Interviewer: The target is the transcriptional regulator MraZ from Bacteroidota.

Target sequence: MEIFRKYYLFLYPMNYFFETYECKIDDKGRIKLPSALAKLLSETHGKDFVIKRAVFQKCLEVYPVSTWEALMERLNKLNRFVKKNVDFIRVFTAGVKAVEVDKLDRVQIPKDLKDFAGMEKEIVISGVGDFFEIWDKKSYEENIAMKEEDFASLAEEVMGSDWESL

Starting minibinder: SSYLLRALEALKQFLEFVKAFAKEALKKGAKAAADVIRNAINIIKRFIRWLEKQKQVSQETKDKLRDYLNRVIKVLEKVEERLRNA

Predicted complex (target, then binder):
């Protein structure tokens, strides 16, 4: 299913995030965004984000507000007489918090979310398309596994897509 | 899973979207879509620069993927031009 109609992106800045950034969280739960990430966000999005628990992982998800609003629009179209859809929407939206990047390029992570993700000092911010994940660095490294052939195989899938029909 | 694999999966989905978007924009002569296509080109260029820095990816794979993505960029630059002239 498309998250949006084909023309939705005409009205909003298009961006995808795929880079990984290492930074630190302080004892008050603040993260100073790496300068490259702060610049990217300022050029493409405002300073307002939504943060929540990941559904299936012990990390946090962070969405630009525009991305979040679009996602909520799609979720609101799900058939609510189907229990599975209601259960998913409830879990997915539970405890969602608004956060803002301040003038010093810092984001305050709510304590309950910091505790959920087990973030101590070193963290990773990883782009995963149109949103970000935030991980405790140790947890992130425990979840990394890659065989070189897996990347090459996926690259062949990407390169198999033909563009000459345009 | 690995951040490298997730980045490449995100790129794959992004490219699929951009192709579909470009087809529809050309069909409708949507002049305003040219800016969206330019943004897509810039995102692909940013991916190429990021890819070149990844020590865990073989140079052979980097070269193949970069060359492919540069061809995609050339196609999209023609799309951008056609849309601006729509």
């Amino acid at each position: 299913m498309e998250i949006f109609r084909k023309y939705y992106l005409f009205l909003y800045p298009m961006n995808y995030f795929f880079e990984t950034y290492e930074c630190k969280i302080d004892d008050k739960g603040r993260i100073k965004l790496p300068s490259a990430l702060a610049k990217l966000l300022s050029e493409t999005h405002g300073k307002d984000f939504v943060i929540k628990r990941a559904v299936f992982q012990k990390c946090l998800e962070v969405y630009p507000v525009s991305t979040w609003e679009a996602l909520m629009e799609r979720l609101n179209k799900l058939n609510r007489f189907v229990k599975k859809n209601v259960d998913f929407i409830r879990v997915f939206t539970a405890g969602v918090k608004a956060v803002e990047v301040d003038k010093l390029d810092r984001v305050q992570i709510p304590k309950d979310l910091k505790d959920f993700a087990g973030m101590e000092k070193e963290i990773v911010i990883s782009g995963v398309g149109d949103f970000f994940e935030i991980w405790d660095k140790k947890s992130y490294e425990e979840n990394i596994a890659m065989k070189e052939e897996d990347f090459a195989s996926l690259a062949e899938e990407v390169m198999g897509s033909d563009w000459e029909s345009l | 899973s690995s951040y490298l694999l997730r980045a490449l999966e995100a790129l794959k989905q992004f490219l699929e979207f951009v192709k579909a978007f470009a087809k529809e924009a050309l069909k409708k002569g949507a002049k305003a879509a040219a800016d969206v296509i330019r943004n897509a080109i810039n995102i692909i260029k940013r991916f190429i620069r990021w890819l070149e820095k990844q020590k865990q990816v073989s140079q052979e794979t980097k070269d193949k993927l970069r060359d492919y993505l540069n061809r995609v960029i050339k196609v999209l630059e023609k799309v951008e031009e056609r849309l601006r002239n729509a």

Designer: Every structure and outcome here is a computed prediction, not a measurement.

Interviewer: Binder R6 touches target V128 and forms a salt bridge with E133, while binder K64 rests on target M159. Is R6F with K64H affinity-enhancing, affinity-reducing or neutral?

Designer: Strongly affinity-reducing, by prediction. No reliable binding arrangement emerges. Phenylalanine cannot pair with E133's charge, which may contribute.

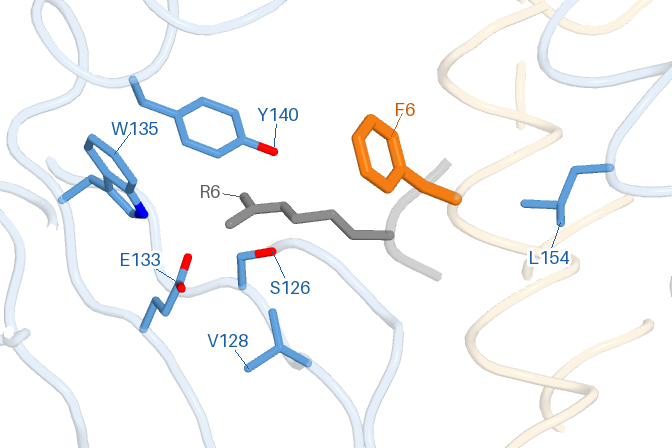
R6F is overlaid on the earlier pose near target V128 and E133, with the old side chain gray, the new orange and target residues blue. Throughout, dashed lines are the polar contacts of just the one model drawn; the discussion ignores those that don't recur across predictions.

Interviewer: Binder A10 grazes target Y16, V128 and G129; binder K19 hydrogen-bonds to target S161 and D162 and touches W163. After A10E and K19R, how well does it bind?

Designer: Probably far less well, with no dependable modelled complex. Glutamate may be unwelcome beside that largely nonpolar patch.

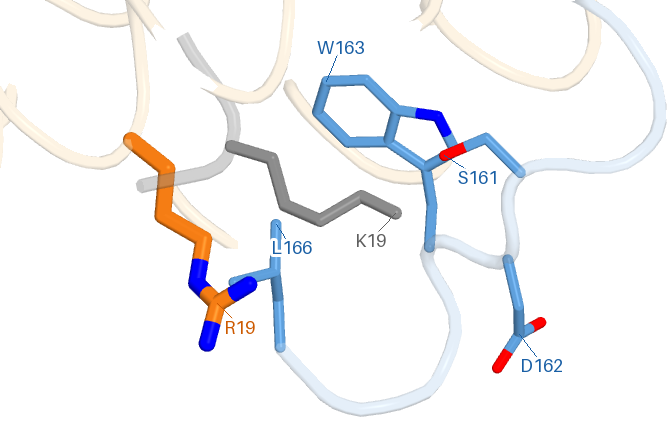
K19R is overlaid on the earlier pose near target S161, D162 and W163.

Interviewer: Binder F21 has no consistent partner. Binder R46 hydrogen-bonds to target N15 and Y16, touches F18 and L40, and pairs with E19. How do F21W and R46W look?

Designer: Very poor; predicted binding deteriorates and the placement is uncertain. Rigid tryptophan probably cannot reproduce arginine's flexible polar reach, though either swap could be responsible.

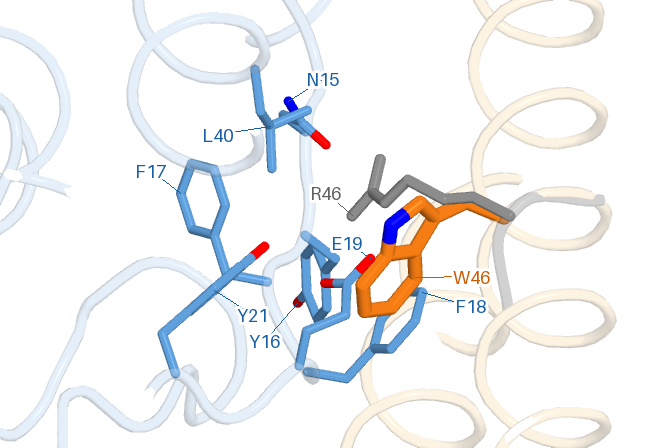
R46W is overlaid on the earlier pose near target N15, Y16, F18 and E19.

Interviewer: Binder L5 contacts target M146, D150 and F151. Binder F14 and I43 meet target Y16 and N15 respectively, and binder R82 brushes target L166. True or false: L5K, F14H, I43M and R82N together favor binding.

Designer: False; they are expected to disfavor it heavily, leaving no convincing fit. L5K and F14H plausibly make hydrophobic contacts too polar.

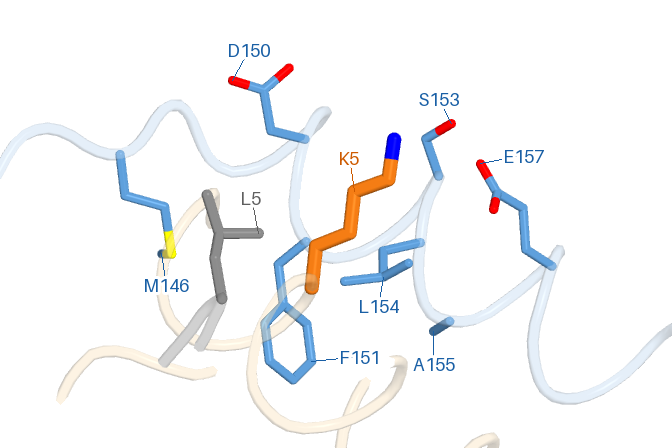
L5K is overlaid on the earlier pose near target M146, D150 and F151.

Interviewer: Binder A10 only skims the target, and binder F17 lacks a steady contact. Can you help me understand how A10I with F17P affects recognition?

Designer: Predicted recognition improves, making this the best design so far. I10 packs against target Y16, F18 and V128, while P17 grazes target Y7. Isoleucine may fill hydrophobic space that alanine leaves empty, but proline could also reshape the first helix.

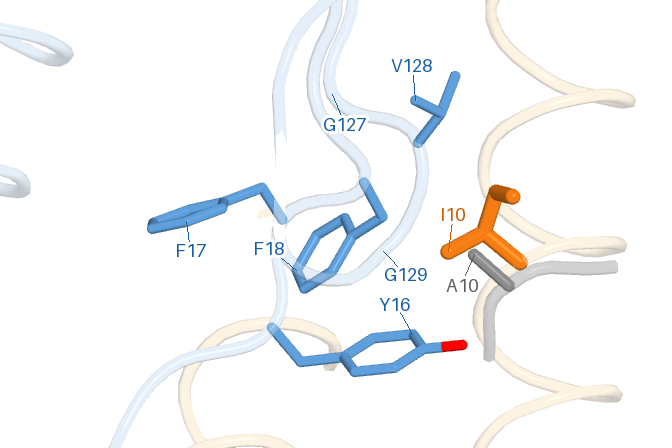
A10I is shown beside target Y16, F18 and V128.

Interviewer: In that design, binder L4 touches target F151, binder P17 grazes Y7, binder W50 meets F18 and E19, and binder T61 meets F151 and A152. How would you classify L4A, P17D, W50F and T61I together?

Designer: As sharply reducing predicted affinity. Smaller side chains at 4 and 50 may weaken packing, but there is no trustworthy structure to confirm that.

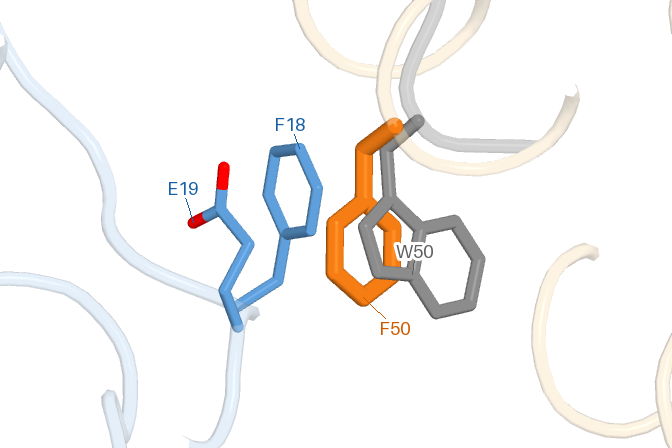
W50F is overlaid on the earlier pose near target F18 and E19.

Interviewer: Binder L8 nestles among target F151, L154, A155 and V158; binder K12 pairs with target E157 and touches V158. How well does it bind after L8K and K12Q?

Designer: Much less well, the prediction suggests, with no settled placement. The pair probably buries a charge among hydrophobic residues while giving up a salt bridge.

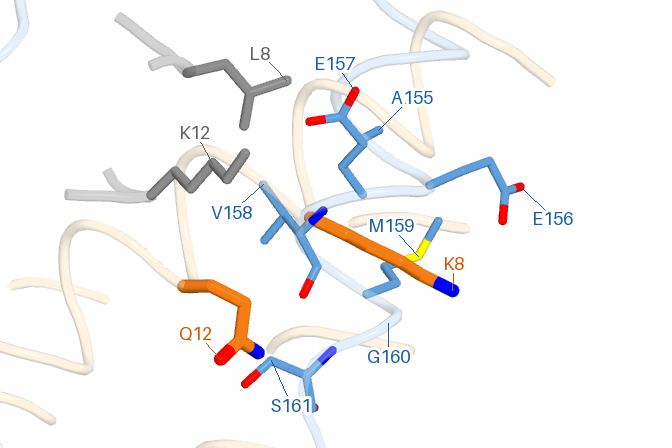
L8K and K12Q are overlaid on the earlier pose near target A155, E157 and V158.

Interviewer: Binder A7 lies against target F18, and binder T61 against target F151 and A152. How does A7M with T61I look?

Designer: Poor; computed binding declines. M7 adds target V128 and I61 adds target E148, yet binder Y3 loses target T20 and E22. The extra bulk may shift the interface, though the contacts don't clearly explain the decline.

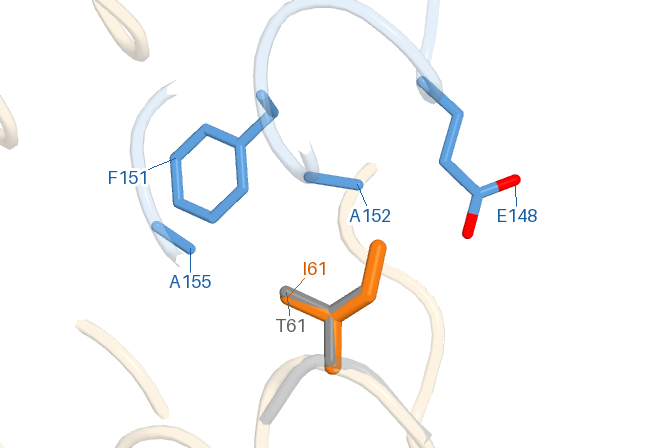
T61I is shown near target E148, F151 and A152, with the old binder overlaid on the new pose.

Interviewer: Binder R6 pairs with target E133, binder Q13 brushes Y16, binder V36 meets F4 and L11, and binder V72 meets W163. True or false: R6I, Q13F, V36F and V72I together favor binding.

Designer: False; predicted binding is far worse, with no credible complex. Losing the E133 salt bridge is again a suspect, as is crowding at binder position 36.

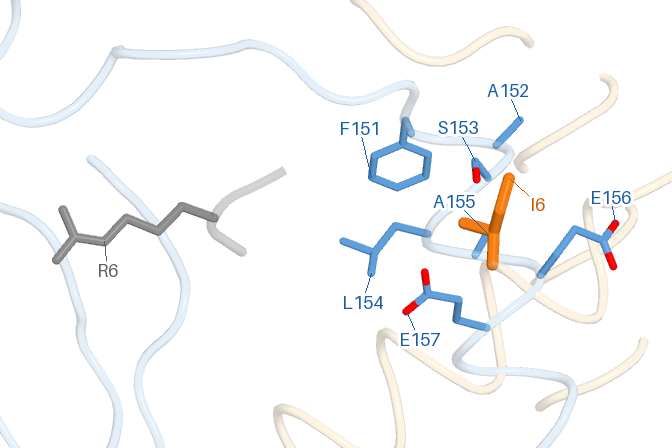
R6I is overlaid on the earlier pose, with target F151, L154 and E157 drawn.

Interviewer: Binder Q13 still brushes target Y16, and binder R46 keeps its polar links to target N15, Y16 and E19. What do Q13F and R46F do to recognition?

Designer: Modelled recognition suffers greatly, and the binder's position is unresolved. A phenylalanine side chain cannot make those hydrogen bonds, although Q13F may share the blame.

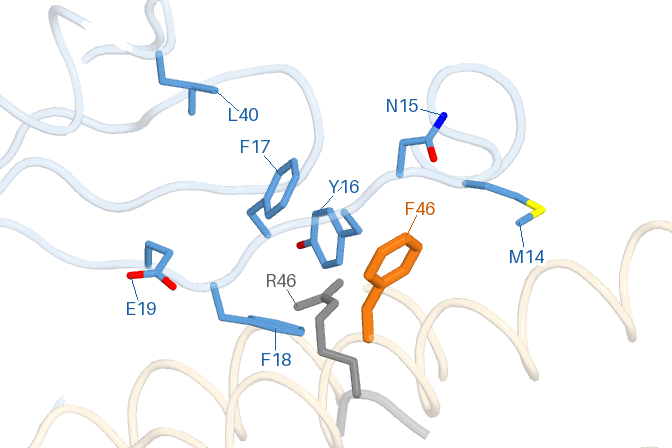
R46F is shown beside target N15, Y16, F18 and E19.

Interviewer: The next candidate combines L4A, I10N, P17D and I43V. In order, the old residues touch target F151; Y16, F18 and V128; Y7, faintly; and N15 and Y16. Enhancing, reducing or neutral?

Designer: Affinity-reducing, by prediction. A4 keeps target F151, D17 grazes Y16, and V43 meets Y16 and F18. Polar N10 only skims its patch, consistent with a hydrophobic preference there.

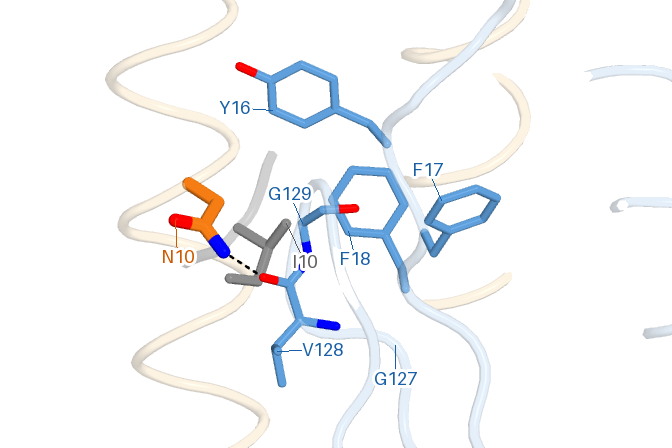
I10N is shown beside target Y16, F18 and V128.

Interviewer: Binder L4 touches target F151, binder A7 touches F18, and binder R46 has its polar network. Binder Y68 packs against target V158 and M159 and hydrogen-bonds to V158, S161 and W163. After L4P, A7V, R46K and Y68W, how well does it bind?

Designer: Far better, according to the prediction, so this becomes the best design so far. P4 reaches target I144, M146 and F151, and V7 keeps target F18. K46 retains target F18 and the Y16 backbone bond, without the salt bridge. W68 lies across target V158, M159, S161 and W163 and bonds to M159's backbone.

Proline is often tolerated near a helix's start, and tryptophan offers a broad packing face. Both may help, but no swap is tested alone.

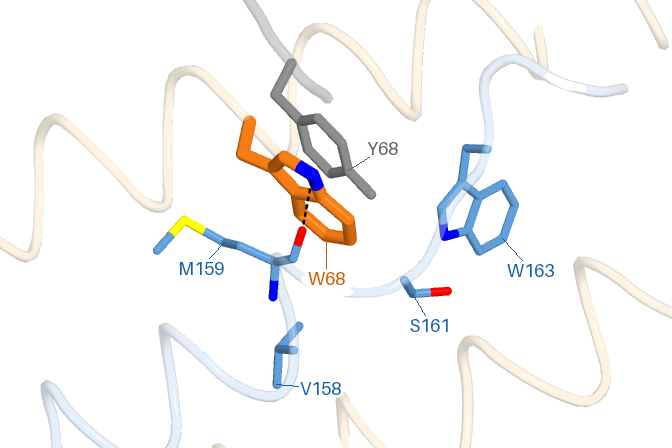
Y68W is shown beside target V158, M159, S161 and W163.

Interviewer: Now binder A20 touches target Y7, binder F21 sits among I3, F4, Y7 and L11, binder A25 grazes I3, and W68 lies as you describe. How do A20M, F21V, A25S and W68V look?

Designer: Very poor for predicted binding, with no reliable arrangement. Valine is probably too small to cover either aromatic residue's patch.

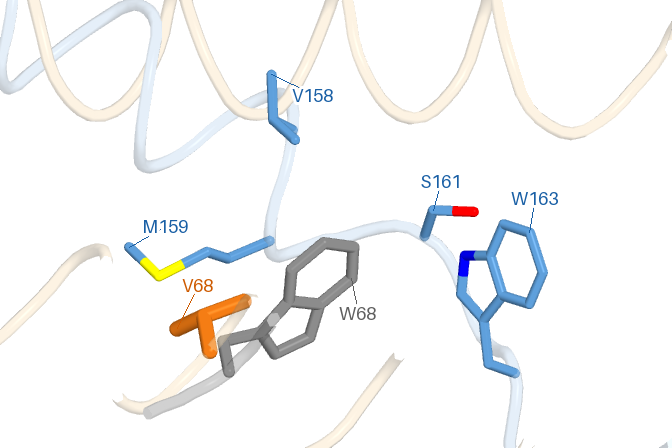
W68V is overlaid on the earlier pose near target V158, M159 and W163.

Interviewer: Binder L15 rests on target W163, and binder F21 on that same cluster around target F4. True or false: L15V with F21T favors binding.

Designer: False; expected binding drops steeply, and no clear fit emerges. Both swaps shrink side chains, probably leaving gaps in hydrophobic packing.

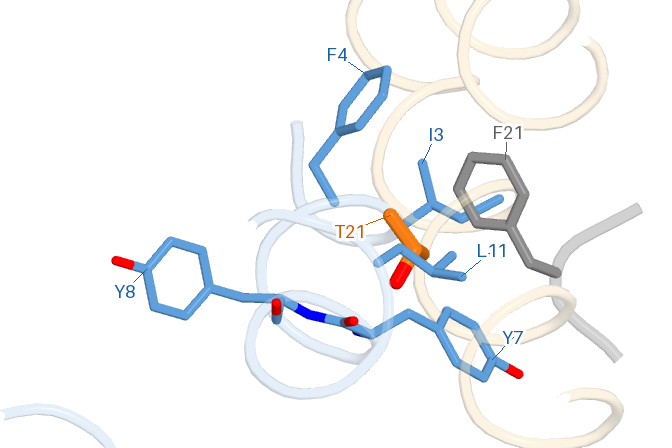
F21T is overlaid on the earlier pose near target I3, F4, Y7 and L11.

Interviewer: Binder Y3 contacts target S126, V128, Y140 and I144 and hydrogen-bonds to G127 and N143. Binder V57 touches target F151. How do Y3L and V57Y affect recognition?

Designer: Predicted recognition suffers badly. L3 has no steady partner, Y57 meets target F18 instead, and binder P4 loses target M146. Removing tyrosine's ring and hydroxyl may release an anchor, or bulk at 57 may displace the binder.

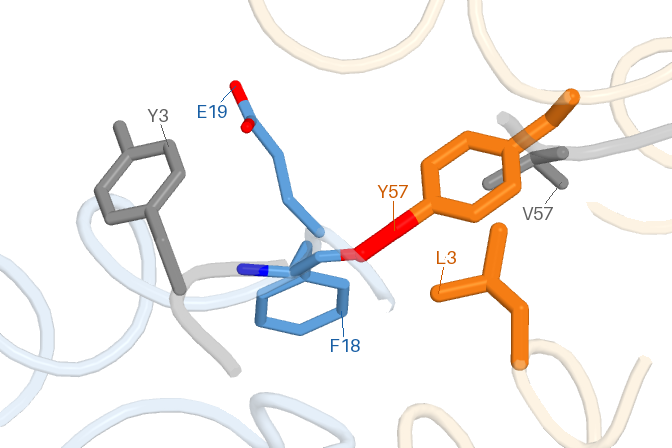
Y3L and V57Y are shown with target F18 and E19, with the old binder overlaid on the new pose.

Interviewer: Which design comes out best overall?

Designer: The one carrying L4P, A7V, A10I, F17P, R46K and Y68W. It is predicted to bind far better than the start, with a confidently modelled interface.

Final sequence: SSYPLRVLEILKQFLEPVKAFAKEALKKGAKAAADVIRNAINIIKKFIRWLEKQKQVSQETKDKLRDWLNRVIKVLEKVEERLRNA

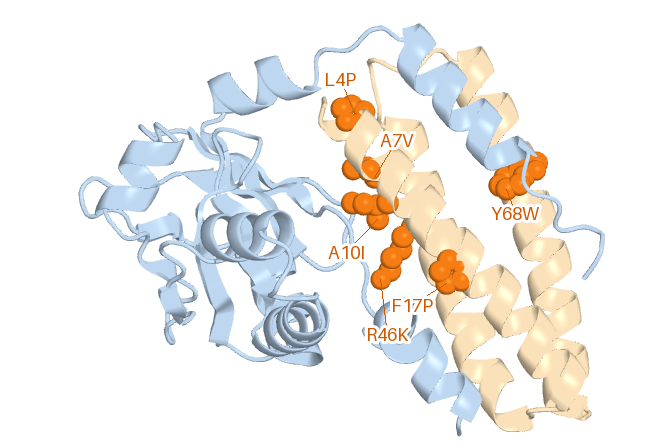
The final complex shows the target in pale blue and the binder in pale orange, with changed side chains as orange spheres.

Interviewer: What does this target want from a binder?

Designer: The predictions favor fitted hydrophobic packing: binder P4, L5 and L8 around target F151; binder V7 and W50 on target F18; and binder I10 against target Y16 and V128. They favor aromatics at binder Y3, beside target Y140; at binder F21, on the target's first helix; and at binder W68, which joins binder L15 on target W163.

They also favor flexible, positive side chains: binder R6 and K12 opposite target E133 and E157, and binder K46 reaching target Y16's backbone. Since the swaps come in groups, each preference is an inference. The predictions argue against polar residues at binder positions 5, 8 and 10, aromatics at 46, losing the charge at 6, and shrinking the aromatic anchors.